Reshaping a minibinder against a DUF4129 domain

Our target is a DUF4129 domain-containing protein from Gammaproteobacteria, shown here as what may be a single domain of it.

Target sequence: MTTWSKHHLNTLAKQGYLVPLHSVDLQQQASRKNQAWQHKLMNQAVSFLTEYDLLFRRLTQLLILQGYDFSNVHPHQTLKKLLLLLETNIYSNAELSHLVECRHNLKYGFMDSPTPQAIALLDELSTRLKQFNA

The binder has 91 residues and starts as: MSKKAKDIKEYIEEELKGKKVISKEKMKEIVFATDPDNAKFDKKTKSYVFAYDDAEDENDPVVILRYNTKKKLAEVEEKPKKDLKKYLSKI

In silico complex, binder last:
């Protein structure tokens, strides 16, 4: 699996979904963000929400190493866009939208359990993205 | 206030455009876009309470979004980070 093209990342940045990073030490920036996520994940109890946060963390690490970070608003819509670009023609916008909506509703108490479709998609994405890490 | 908290507050205020009365669907749209760290339901006021804990200093303010489901009223508040845990525990 290849990472994102510079053209696509620049387009998302122009649209306000990503911010360019100015640092020449992207490894250090990625490490600092990973440490913050490790602390946050230790305080979470639910497996679906935990797995979603791990997916988000993985994509954030890849993104920072390419010189970008998420903007402070619309991070989950941005996550969906990045996933669509990474896995062209494998996942539909509808499937990823359902996953993100399921995560939102679970996190904020509007639903009690994830759907089987969201669980299956999250498991598949988690497996595929583990292949990016050495 | 951190830059992230400022960006989030600015976004919320822009989406509200001076309106305090908004649909539950609009409130959810705002909440999903801003990704608050904490959410609680205050049974006494029938209100959702969302907190954005982005402050590094305990004396710095954090943003709170309240949504009263009976009046359909959205309000943006600020509280010092040090008071956040006690504030949420009273709900």
């Amino acid at each position: 699996m290849t990472t994102w093209s510079k053209h696509h990342l620049n387009t998302l940045a122009k649209q306000g979904y990503l911010v360019p990073l100015h640092s020449v030490d992207l490894q250090q920036q990625a490490s600092r963000k990973n440490q913050a996520w490790q602390h946050k994940l230790m305080n979470q109890a639910v497996s679906f929400l935990t797995e979603y946060d791990l997916l988000f963390r993985r994509l954030t690490q890849l993104l920072i190493l390419q010189g970008y970070d998420f903007s402070n608003v619309h991070p989950h819509q941005t996550l969906k866009k990045l996933l669509l670009l990474l896995e062209t023609n494998i996942y539909s916008n509808a499937e990823l939208s359902h996953l993100v909506e399921c995560r939102h509703n679970l996190k904020y108490g509007f639903m009690d359990s994830p759907t089987p479709q969201a669980i299956a998609l999250l498991d598949e994405l988690s497996t595929r993205l583990k292949q990016f890490n050495a | 206030m951190s830059k992230k908290a400022k960006d989030i507050k600015e976004y919320i205020e822009e989406e509200l455009k001076g309106k305090k009365v908004i649909s539950k669907e609009k409130m959810k749209e705002i909440v999903f876009a801003t990704d608050p760290d904490n959410a609680k339901f205050d049974k006494k006021t029938k209100s959702y309470v969302f907190a954005y804990d982005d402050a590094e200093d305990e004396n710095d303010p954090v943003v709170i979004l309240r949504y009263n489901t009976k009046k359909k009223l959205a309000e943006v508040e600020e509280k010092p980070k040090k008071d956040l845990k006690k504030y949420l525990s009273k709900i």

The site has two parts. In one, target Asn72, Val73 and His74 form a loop leading into a helix at Pro75 and His76. In the other, a helix presents Arg103, His104, Asn105, Lys107 and Tyr108, with Phe110 in the loop beyond.

Nothing here is measured in a lab: the structures are computed, and each effect is judged by how a model rates the predicted interface. Every design makes a few swaps in the parent sequence, the best binder up to that point. Swapped positions always belong to the binder.

Design 1. With F32Y, P36A and K79I, predicted affinity rises. In the binder's second helix, Phe32 lies against target His104, Tyr108 and Phe110. Tyrosine keeps the first two contacts, and its hydroxyl allows a hydrogen bond to target Asn105. Loop residue Ala36 holds target Tyr108 as proline does, by packing and a backbone hydrogen bond, though binder Asp35 loses its own bond to that ring. Position 79 makes no lasting target contact. The new bond may explain the gain, but no swap is tested alone. All three enter the parent sequence.

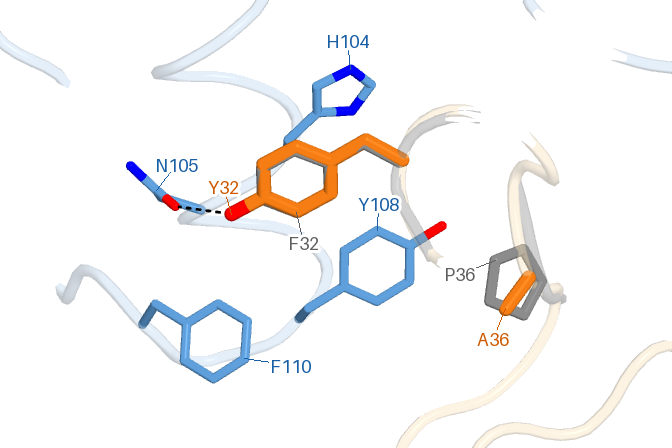
F32Y and P36A near target His104, Asn105, Tyr108 and Phe110, with old side chains gray, new ones orange and target residues blue. The close-ups each come from a single predicted structure, whose polar contacts are dashed; the text goes by what most predictions agree on, which may be fewer bonds.

Design 2. K28D and A33L are expected to hurt badly, and the model finds no reliable binding pose. In the parent sequence, Lys28 rests on target Phe110, while Ala33 sits against target His74, hydrogen-bonded backbone to backbone. Aspartate lacks lysine's long carbon chain, and leucine may fit that close approach poorly. We keep neither.

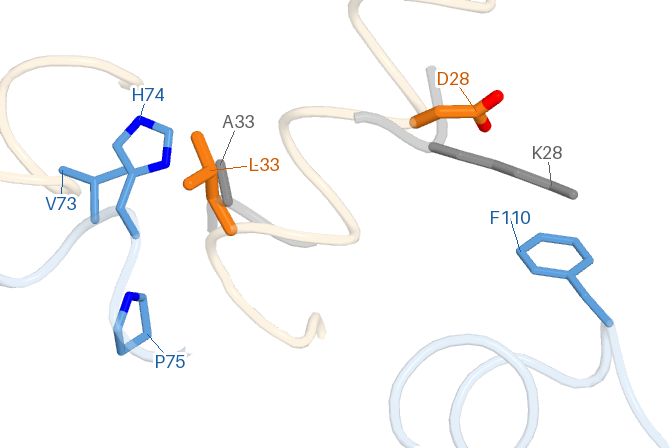
A33L and K28D, overlaid on the earlier pose, with target Val73, His74, Pro75 and Phe110.

Design 3. Given K4L and Y32L, the binder is predicted to bind far more weakly, and its placement becomes uncertain. Lys4, in the first helix, had leaned on target Asn72, a polar partner for leucine. Leucine at 32 offers neither a ring for target His104 and Tyr108 nor a hydroxyl for Asn105. Both are dropped.

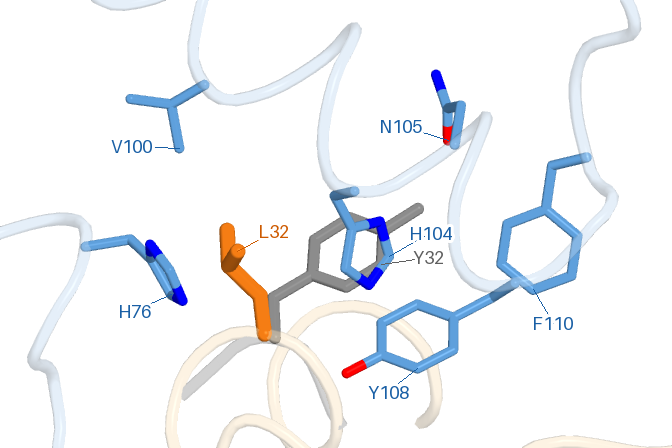
Y32L among target His76, Val100, His104, Asn105, Tyr108 and Phe110.

Design 4. V31L comes with A36P, and predicted affinity falls. Helical Val31 touches target Tyr108; leucine also reaches Phe110. The restored proline adds a backbone bond to target Lys107, and binder Asp35 regains its bond to Tyr108. However, binder Tyr32 slips off Tyr108 and Asp35 off target Pro75, losses that may outweigh the additions. The parent sequence stands.

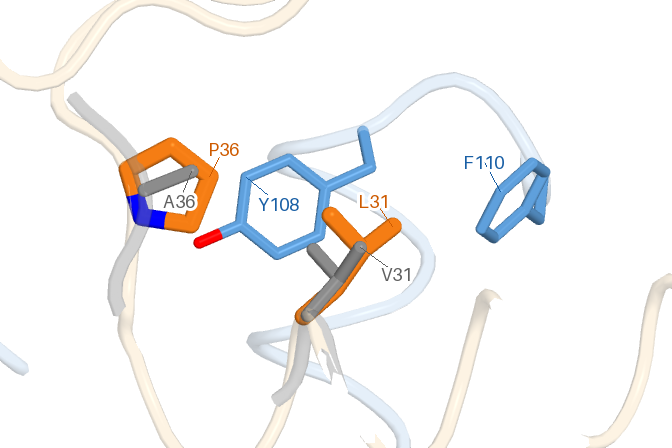
A36P and V31L beside target Tyr108 and Phe110.

Design 5. Y11L and K24Y are expected to hurt severely, leaving no trustworthy pose. Tyr11, in the first helix, covers target Val73 and His74 and hydrogen-bonds to the latter, which leucine's side chain cannot do. Lys24 only grazes target Phe110, so losing Tyr11 seems the likelier cause. Neither swap stays.

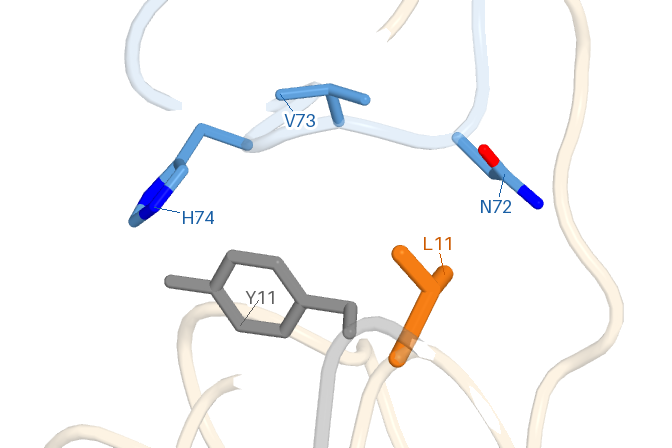
Y11L with target Asn72, Val73 and His74.

Design 6. With K28L and A33Q, the binder is predicted to bind more weakly. Leu28 still rests on target Phe110. Gln33 keeps the backbone bond and adds hydrogen bonds to target His74 and Gln77. Yet binder Tyr11 loses its bond to His74, and Tyr32 its bond to target Asn105. New polar contacts apparently come at the expense of established ones, and we discard the pair.

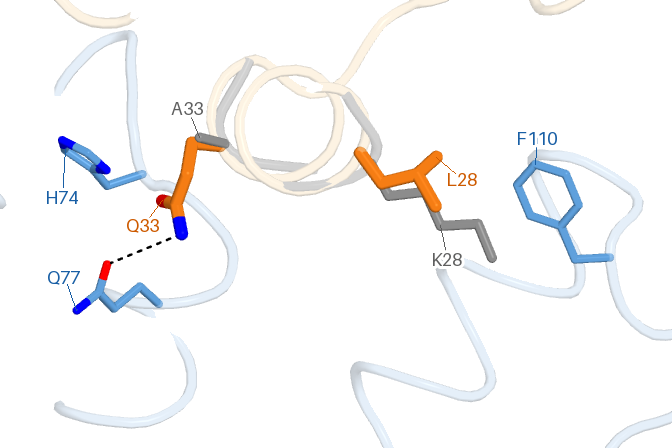
A33Q and K28L near target His74, Gln77 and Phe110.

Design 7. A33V and D35S send predicted affinity sharply down, with no dependable pose. Loop residue Asp35 had packed against target Pro75 and His76, hydrogen-bonded to His76 and formed a salt bridge with Arg103. Neutral serine cannot supply that charge, and branched valine may crowd target His74. Both are set aside.

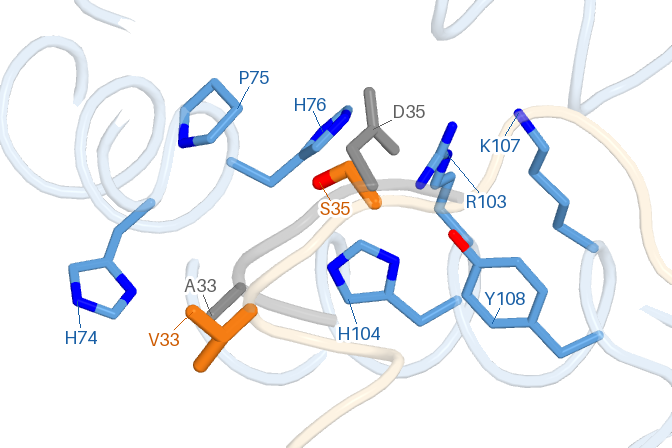
D35S and A33V with target His74, Pro75, His76, Arg103, His104, Lys107 and Tyr108.

Design 8. V31I and D35E are expected to hurt greatly. Ile31 meets target Tyr108 as valine does. Glu35 retains target His76 and Arg103 and adds a salt bridge to Lys107, but no longer touches Pro75. Perhaps the longer acid fits less snugly, though these contacts hardly explain so large a drop. The parent sequence is unchanged.

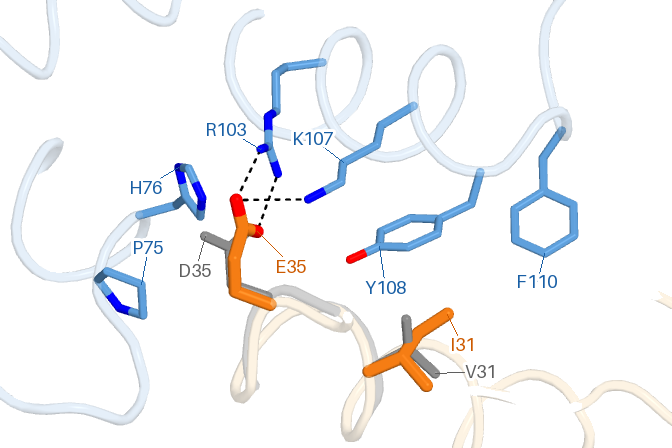
D35E and V31I with target Pro75, His76, Arg103, Lys107, Tyr108 and Phe110.

Design 9. For A33Y, T34M and Y48M, predicted affinity falls steeply and the pose is unresolved. Ala33's place against target His74 now has to take a large ring. Thr34 had only brushed target Val73, while Tyr48, on the second strand, had offered an aromatic partner to target Phe110. We cannot apportion the blame, and keep none.

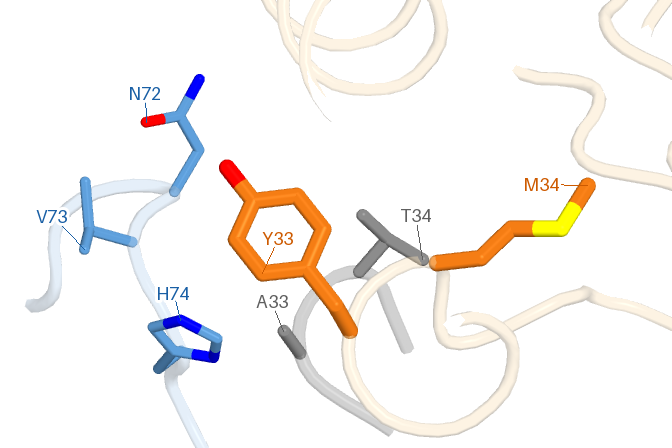
A33Y and T34M by target Asn72, Val73 and His74.

Design 10. Carrying K24I, Y32R and D37N, the binder is predicted to bind much more weakly. Arg32 still touches target His104 but loses Tyr108 and the bond to Asn105, suggesting that a flexible cation poorly replaces the ring. Position 24 gives up its faint contact with target Phe110, and position 37 remains barely in reach of Lys107. All are dropped.

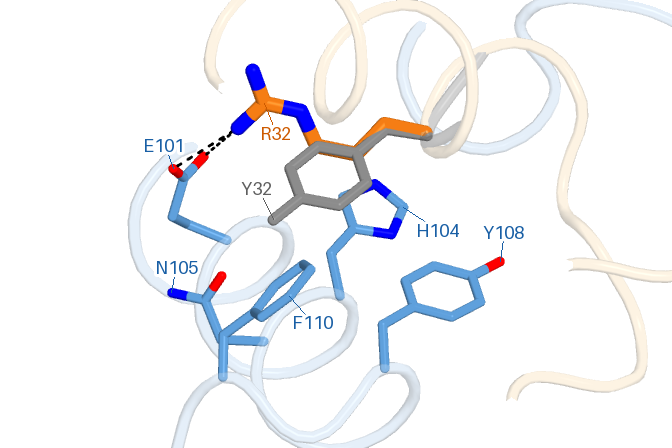
Y32R with target Glu101, His104, Asn105, Tyr108 and Phe110.

Design 11. K17G and A39S are expected to help. Loop position 17 has no stable target contact before or after, and Ser39, on the first strand, lies against target Tyr108 just as alanine does. The contacts leave the gain unexplained. Both join the parent sequence.

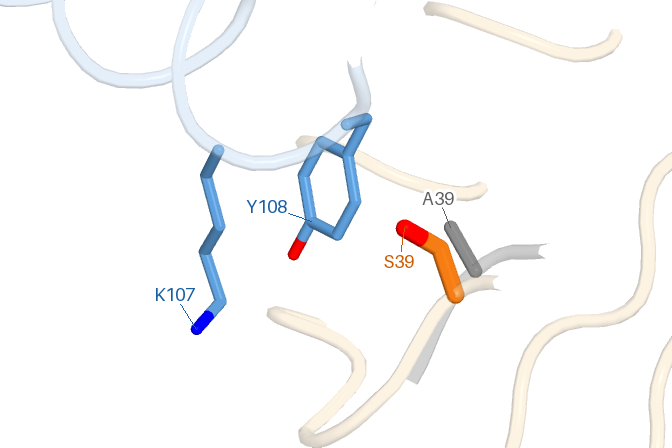
A39S next to target Lys107 and Tyr108.

Design 12. Y11W and A33M bring a large fall in predicted affinity, and the model cannot place the binder with confidence. Both original residues touch target His74, so enlarging them together may overfill the space. Tryptophan also lacks Tyr11's hydroxyl. We retain neither.

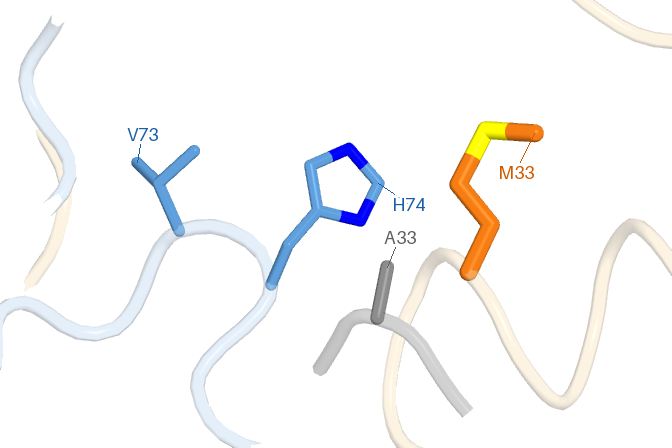
A33M beside target Val73 and His74.

Design 13. With Y11K and Y32R, the binder is predicted to bind far more weakly, with no credible pose. Tyr11 had covered target Val73 and His74; Tyr32, by now, touches Phe110 as well as His104, Asn105 and Tyr108. Trading both rings for positive chains plausibly loosens both halves of the interface. The tyrosines stay.

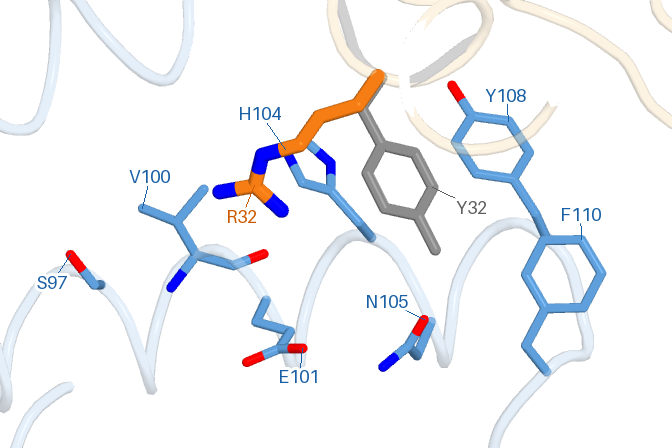
Y32R, overlaid on the earlier pose, with target Ser97, Val100, Glu101, His104, Asn105, Tyr108 and Phe110.

Design 14. D7E and S39A are expected to hurt considerably. In the first helix, Glu7 preserves aspartate's hydrogen bond to target Asn72, which binder Ile8 now touches too. Ala39, like serine, meets target Tyr108. Nothing in these contacts accounts for the loss, and the pair is discarded.

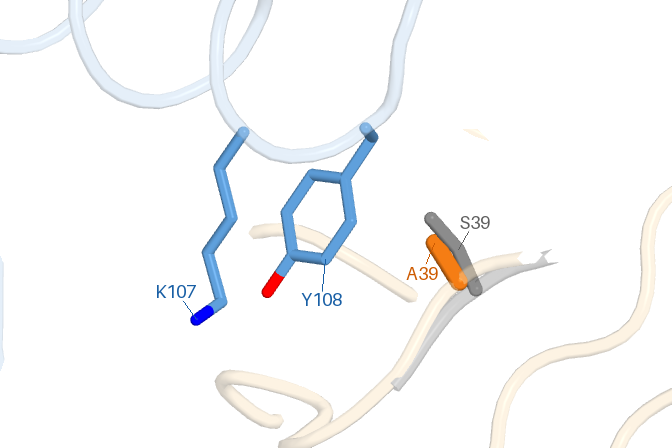
S39A with target Lys107 and Tyr108.

Design 15. On making V21S and N38K, predicted affinity rises. Neither loop position 21 nor strand position 38 holds a persistent target contact, before or after. Any benefit is presumably indirect, perhaps through the binder's shape or charge. Both pass into the parent sequence.

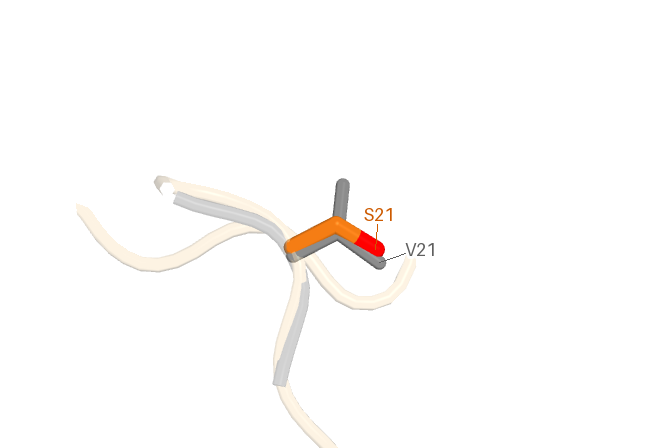
V21S, with no target residue near enough to draw.

Design 16. A33L, D35S and Y48F are expected to hurt heavily, and no reliable pose emerges. Leucine again replaces the alanine against target His74, and serine removes the charge that paired with target Arg103. Phenylalanine preserves the ring that had met target Phe110, so it seems the mildest change. None is kept.

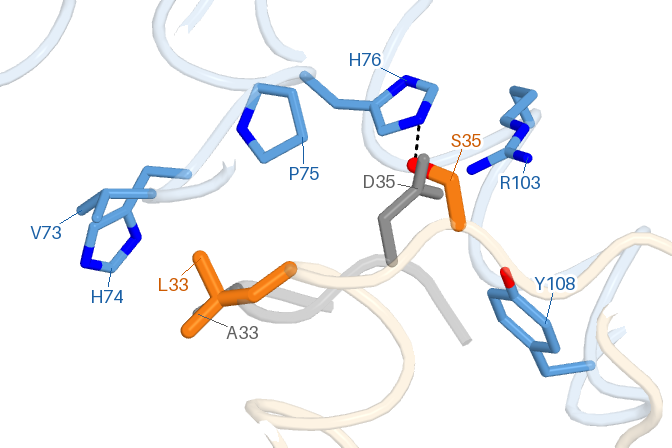
D35S and A33L with target Val73, His74, Pro75, His76, Arg103 and Tyr108.

Design 17. Under K28F, V31A and A33I, predicted affinity falls a long way, and the pose is again uncertain. These second-helix positions had touched target Phe110, Tyr108 and His74, respectively. Alanine offers Tyr108 less surface, while the two bulkier residues may disturb the helix's seating. The parent sequence stands.

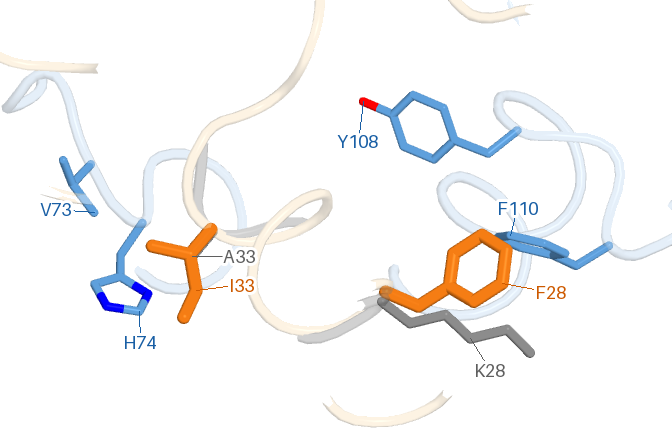
A33I and K28F, overlaid on the earlier pose, with target Val73, His74, Tyr108 and Phe110.

The best overall is design 15, combining K17G, V21S, F32Y, P36A, N38K, A39S and K79I. It is predicted to bind far more tightly than the starting binder, through a confidently modelled interface.

Final sequence: MSKKAKDIKEYIEEELGGKKSISKEKMKEIVYATDADKSKFDKKTKSYVFAYDDAEDENDPVVILRYNTKKKLAEVEEIPKKDLKKYLSKI

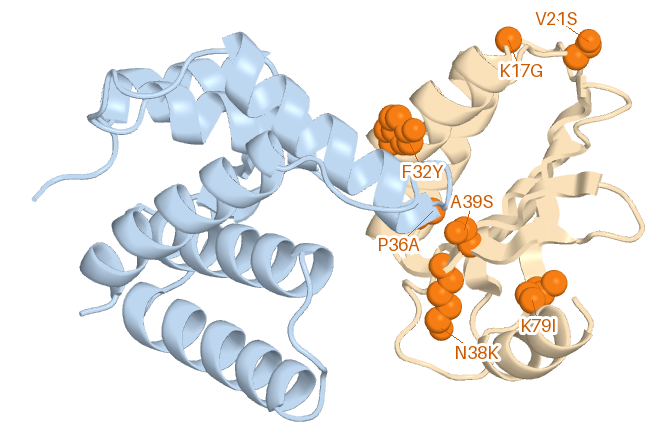
The final complex, target pale blue and binder pale orange, with side chains that differ from the start as orange spheres.

So what does this target want? Since swaps always come in groups, these preferences are inferences. At the target's Asn72 to His74 loop, the predictions favor binder Lys4 and Asp7 against Asn72, tyrosine at 11 for packing and hydrogen bonding, and alanine at 33 for a close backbone pairing with His74. They favor a short acid, Asp35, at target Pro75, His76 and Arg103. Around target Tyr108 and Phe110, they favor packing from binder Lys28, Val31, Ala36, Tyr48 and Phe50, along with Tyr32, which also reaches His104 and bonds to Asn105.

The predictions argue against replacing Tyr11 or Tyr32, neutralizing or lengthening Asp35, and putting larger hydrophobic residues at 33, where even polar glutamine comes with a loss. They also discourage adding contacts at the cost of those already holding the two halves of the site.